Scientist: The target is the sporulation protein YabP from an Oscillospiraceae bacterium, and the binder is a nanobody.

Target sequence: MDGGVFMQNNSIAAPQNIVMENRKNLRVSGVKDIDSFTETRIVLSTIMGELVIRGEDLHVTALDAETGDFSMTGNISSCVYSRKSVMDGPIKKLFR

Starting nanobody: QVQLQESGGGLVQPGGSLRLSCAASGRLPSNYVASWFRQAPGKEREFVAVALGRGGKTFYADSVQGRFTVSRDDAKNTVYLQMNSLKPEDTAVYYCAITGPGGGGGYSEYWGQGTQVTVSS

This is the structural model for those sequences.
Amino acid sequence: MDGGVFMQNNSIAAPQNIVMENRKNLRVSGVKDIDSFTETRIVLSTIMGELVIRGEDLHVTALDAETGDFSMTGNISSCVYSRKSVMDGPIKKLFR
Amino acid sequence: QVQLQESGGGLVQPGGSLRLSCAASGRLPSNYVASWFRQAPGKEREFVAVALGRGGKTFYADSVQGRFTVSRDDAKNTVYLQMNSLKPEDTAVYYCAITGPGGGGGYSEYWGQGTQVTVSS
Repeated sequence: MDGGVFMQNNSIAAPQNIVMENRKNLRVSGVKDIDSFTETRIVLSTIMGELVIRGEDLHVTALDAETGDFSMTGNISSCVYSRKSVMDGPIKKLFR
Repeated sequence: QVQLQESGGGLVQPGGSLRLSCAASGRLPSNYVASWFRQAPGKEREFVAVALGRGGKTFYADSVQGRFTVSRDDAKNTVYLQMNSLKPEDTAVYYCAITGPGGGGGYSEYWGQGTQVTVSS
């Protein structure tokens, strides 16, 4: 932290990585919590927003609450960030 | 290395309760995930419940939500499934599974041999 007068860190959030192997394994960093889980859909709360994973036979294999490292297996069909903040405004208040 | 043994199954009347245990021998990963699955004759294995790491969230299949509770006793290396308000459709062989970080970028996965639960009058 005291990296001196000329090397102050910005308040940029830590990097997030998503690694998918063979559409069977997925690792995600920066995961804050698992909001919901079924064998066809996993919803993660992450430092970069909500991440929705869809597929079949999905199972969580690890979640390290201290590091935010998440792992899962299954037949993965999609991994998509949710853009809920795009609906900001009067309409958002009606559909909450 | 890690071996899992389920116990506590048996015959019970509808509306009854059972508690399944899954005892692990060997050293479990500190951040292991514990799950219960079940398989009825002629059906595919289905998810029942999961307990994420120590003190972590639990999730349940819709068919057992509110009736089943998964828990862990890390001091005894044992995972439990409390099953209340049992129904005939809960009849199945119940398996516990434990996963955690493994070598080579994969994961460790261990399964028990299963315990039969039969709900019948």

Where do they meet?

Colleague: Mostly along target strands, around D33 to F37 and H59 to D64. All structures and outcomes here are computed, not measured. Numbering runs sequentially along each chain, without an antibody scheme. The nanobody's CDR2 loop mainly covers the first stretch, CDR1 and CDR3 meet the second, and its framework touches both.

Scientist: What does T99→S in CDR3 do?

Colleague: Predicted affinity decreases sharply from the start. T99 rests against target T61 and hydrogen-bonds to its backbone, whereas the serine design has no reliable placement. Serine keeps the hydroxyl, so threonine's methyl probably supplies packing or orients that bond.

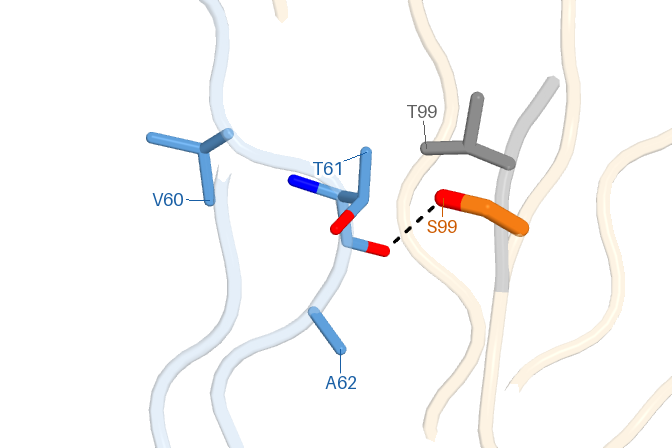
T99→S beside target V60, T61 and A62, with the old side chain gray, the new one orange and target residues blue. The close-ups each come from a single predicted structure, whose polar contacts are dashed; the text follows the consensus of the predictions, so the two can differ.

Scientist: And L52→I in CDR2?

Colleague: That gives a large predicted gain and becomes the running best. Leucine contacts target I34 and V60; isoleucine keeps both and adds L63. Branching closer to the backbone seems to fit this hydrophobic patch better.

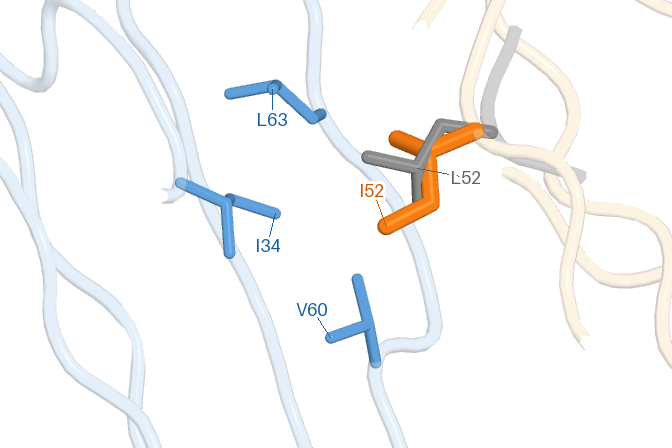
L52→I among target I34, V60 and L63.

Scientist: With I52 carried forward, what about G105→Q and Y107→T in CDR3?

Colleague: Predicted affinity is about unchanged, so neither is kept. G105 grazes target R27, while glutamine finds no lasting partner. Y107 lies against target T61 and T73, and threonine retains only T61. The ring may be dispensable, unless the mutations offset each other.

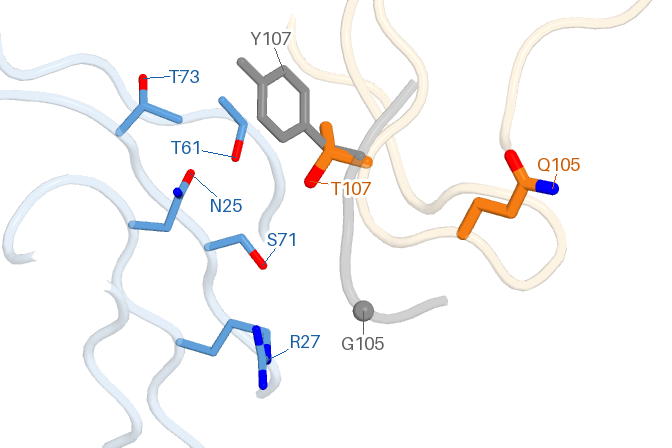
G105→Q and Y107→T with target N25, R27, T61, S71 and T73.

Scientist: Suppose I52→L comes with G100→Q in CDR3?

Colleague: The modelled interaction gets much weaker. Position 52 loses target L63, and position 100, which brushed target T61 and A62, now brushes only T61. Elsewhere, binder F47 gains a backbone hydrogen bond to target E39, and binder N31 loses target D64. Given the earlier comparison, restoring leucine could explain much of this.

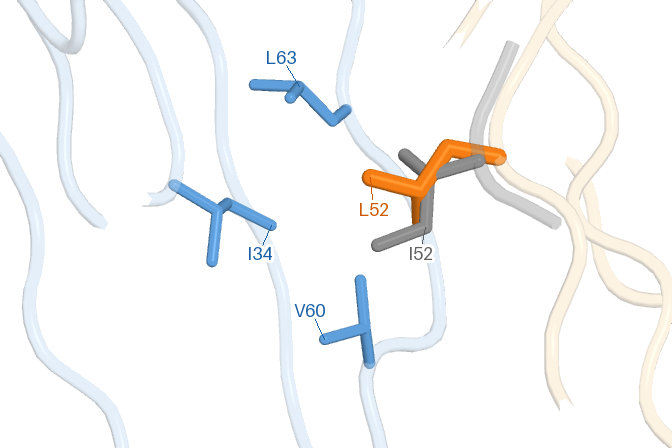
I52→L with target I34, V60 and L63.

Scientist: How about F59→Y in CDR2 together with T99→Y?

Colleague: The calculation strongly disfavors the pair. Binder F59 spreads across target I34, D35, S36 and F37, and T99 bonds to target T61, but this design has no dependable binding arrangement. Either the added hydroxyl at 59 or the bulk at 99 could be responsible.

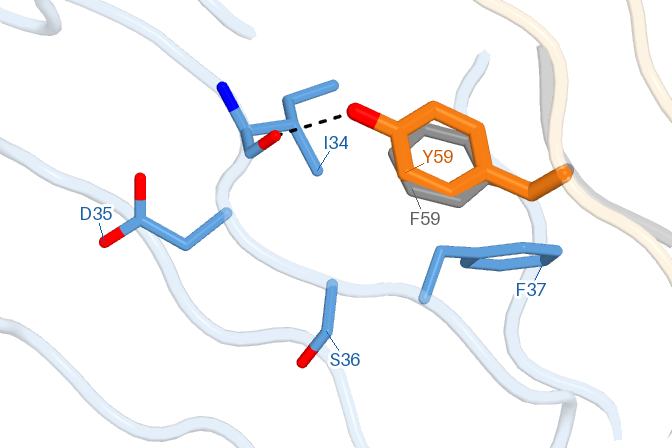
F59→Y beside target I34, D35, S36 and F37.

Scientist: What happens with I52→V and G100→V?

Colleague: There is a large predicted loss. V52 still touches target I34, V60 and L63, while V100 gives up glycine's faint contacts with target T61 and A62. Those contacts hardly explain it. Valine may fill the patch less fully at 52, or restrict the loop at 100.

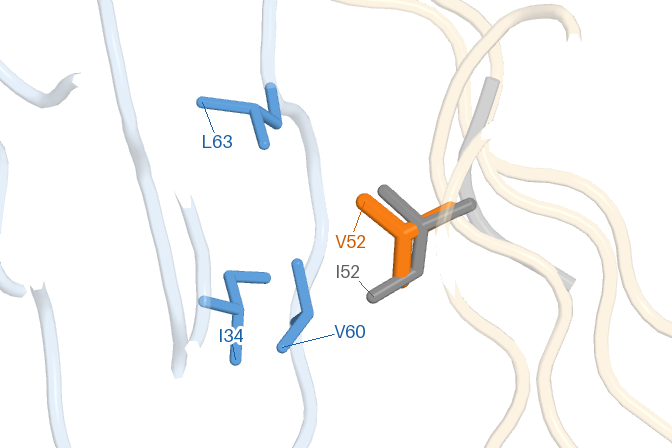
I52→V among target I34, V60 and L63.

Scientist: And K57→R in CDR2, combined with T99→D?

Colleague: Predicted affinity decreases steeply. In the running best, K57 forms a salt bridge with target D33 and a hydrogen bond to the backbone of target I34, while T99 holds target T61. The new design cannot be placed with confidence. Arginine retains the positive charge, but its own effect cannot be separated from aspartate's.

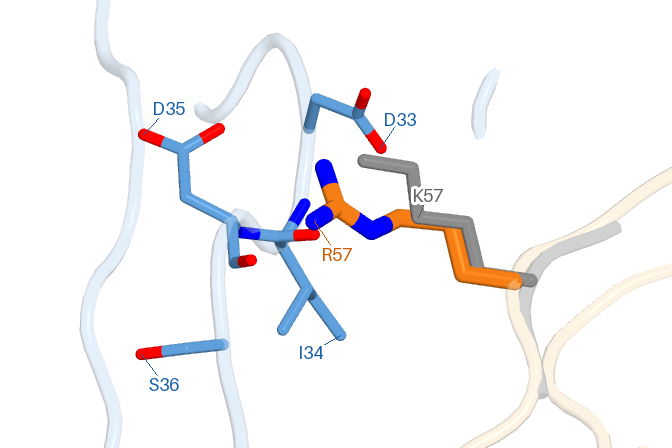
K57→R laid onto the earlier design's pose, near target D33, I34, D35 and S36.

Scientist: What about T99→I alone?

Colleague: It is heavily disfavored, and its position on the target is uncertain. Isoleucine branches like threonine but is larger and has no hydroxyl to offer the backbone of target T61. Together with serine, this suggests that both shape and hydrogen bonding matter.

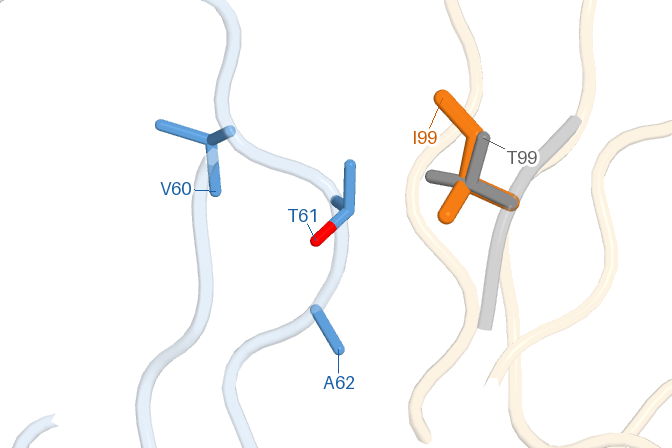
T99→I superimposed on the earlier design's pose, with target V60, T61 and A62.

Scientist: How do V50→W in CDR2 and Y107→H fare?

Colleague: The modelled interaction becomes far weaker. V50 sits against target F37, and Y107 against target T61 and T73; with both replaced, no trustworthy complex emerges. Tryptophan may crowd the interface, though neither mutation is isolated.

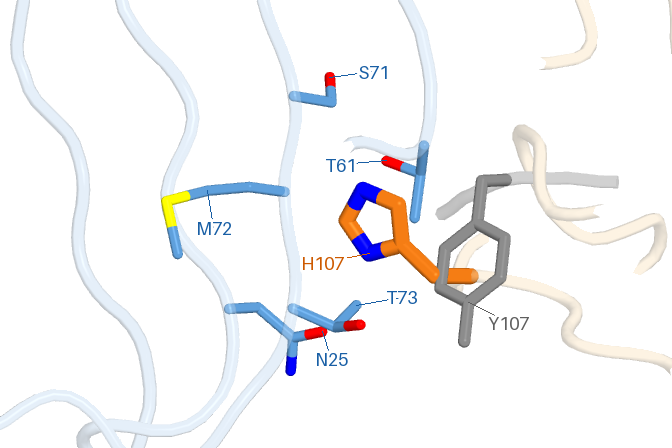
Y107→H with target N25, T61, S71, M72 and T73.

Scientist: And P101→L in CDR3?

Colleague: It brings a large predicted loss. Both residues contact target A62, so the contacts leave this unexplained. Proline's ring restricts the backbone and may hold the loop in a useful shape.

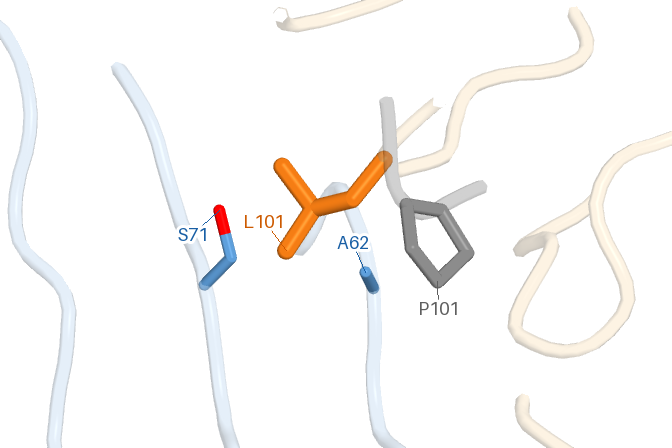
P101→L near target A62 and S71.

Scientist: What does G100→E do?

Colleague: Predicted affinity decreases. Glycine lightly touches target T61 and A62, while glutamate only skims T61 and gains no salt bridge. A side chain may cost the loop some of glycine's backbone freedom, which would also fit the glutamine and valine designs.

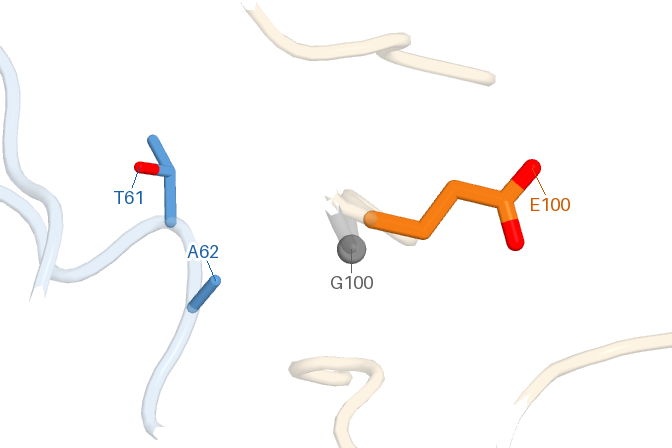
G100→E beside target T61 and A62.

Scientist: What about F59→V?

Colleague: The calculation strongly disfavors it and finds no convincing placement. Phenylalanine's broad ring covers the target strand from I34 to F37, and valine is probably too small to replace that surface.

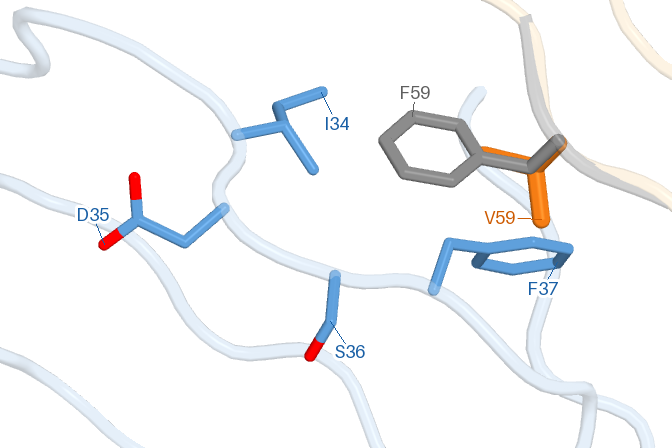
F59→V laid onto the earlier design's pose, beside target I34, D35, S36 and F37.

Scientist: And K57→T?

Colleague: The modelled interaction gets much weaker. The salt bridge to target D33 and the hydrogen bond to target I34 both disappear, leaving no stable contact. Threonine is uncharged and apparently too short to reach.

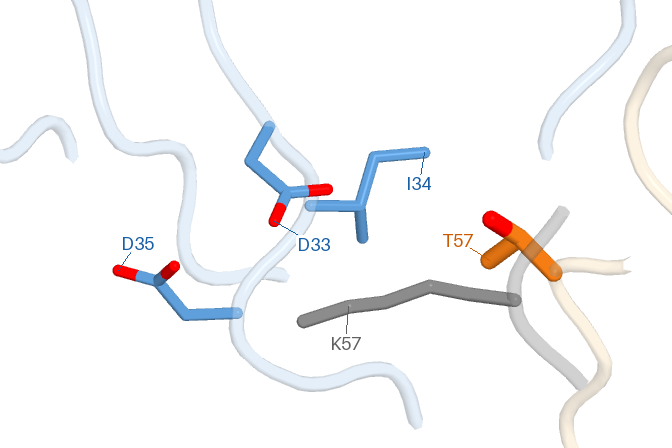
K57→T with target D33, I34 and D35.

Scientist: How does K57→L compare with the running best?

Colleague: It shows a large predicted loss. Leucine leans on target I34 but makes neither of lysine's polar interactions, and binder Y107 also loses target T73. Hydrophobic contact seems a poor substitute beside the acidic D33.

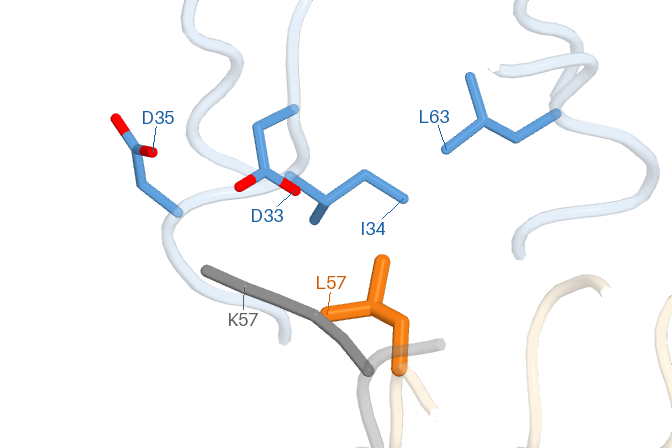
K57→L with target D33, I34, D35 and L63.

Scientist: And K57→H?

Colleague: Predicted affinity decreases, though less severely. Histidine touches target D33 and hydrogen-bonds to it, but lacks the salt bridge and the bond to target I34. Keeping a polar link to D33 plausibly softens the loss.

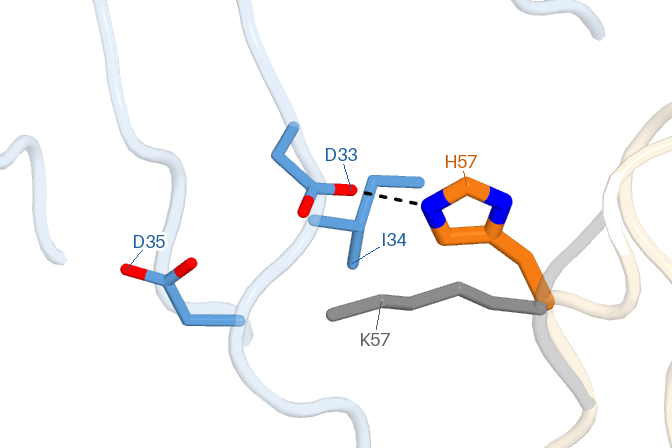
K57→H near target D33, I34 and D35.

Scientist: What about N31→G in CDR1 with G105→K?

Colleague: Predicted affinity increases, and both mutations join I52 in the running best. N31 rested against target D64, whereas G31 makes a backbone-to-backbone hydrogen bond with target L63. Glycine may let the loop approach the strand more closely. K105 has no persistent contact, where glycine grazed target R27. That points toward position 31, but neither mutation appears alone.

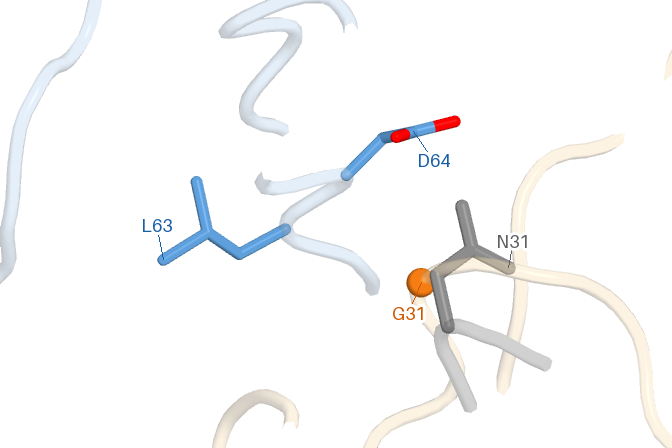
N31→G beside target L63 and D64.

Scientist: On that background, what does T99→D do?

Colleague: It is strongly disfavored by the calculation. Threonine's packing and hydrogen bond at target T61 give way to an uncertain binding arrangement. Aspartate lacks both the methyl and the hydroxyl donor, and its charge may be costly to bury.

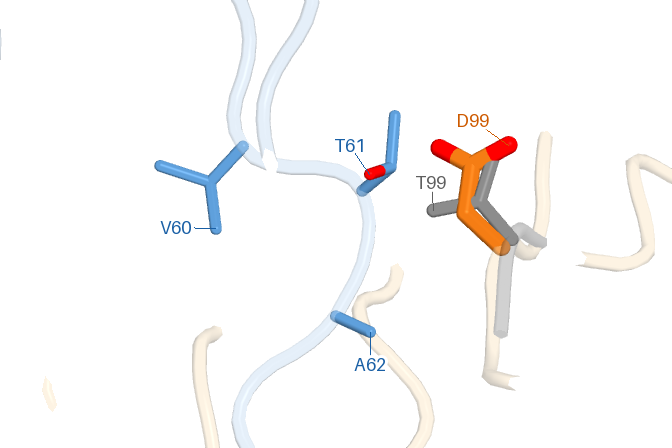
T99→D superimposed on the earlier design's pose, with target V60, T61 and A62.

Scientist: Which design is best overall?

Colleague: The one carrying N31→G, L52→I and G105→K. It shows a large predicted gain over the start, and its confidently modelled interface also includes a backbone-to-backbone hydrogen bond between binder G100 and target T61.

Final sequence: QVQLQESGGGLVQPGGSLRLSCAASGRLPSGYVASWFRQAPGKEREFVAVAIGRGGKTFYADSVQGRFTVSRDDAKNTVYLQMNSLKPEDTAVYYCAITGPGGGKGYSEYWGQGTQVTVSS

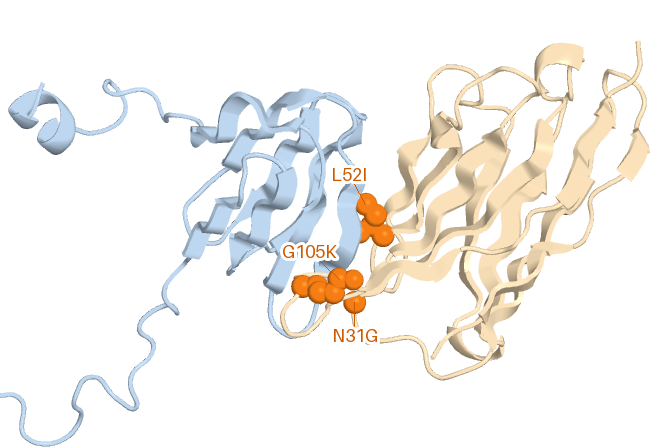
The final complex, with the target pale blue, the binder pale orange and side chains that differ from the start as orange spheres.

Scientist: So what does this target want from a binder?

Colleague: The predictions favor closely fitted hydrophobic side chains alongside hydrogen bonds to the target's strand backbones. In CDR2, that means isoleucine at 52 against target I34, V60 and L63, lysine at 57 reaching target D33 and I34, and phenylalanine at 59 across target I34 to F37. In CDR3, they favor threonine at 99 against target T61, followed by glycine and proline. Glycine at 31 is favored, at least together with lysine at 105. Binder V33, F37, F47 and V50 supply further packing, though their individual importance is untested.

The predictions argue against replacing T99, even with serine, shrinking F59, removing the charge at 57, or disturbing G100 and P101. Positions 105 and 107 appear to leave more room for variation.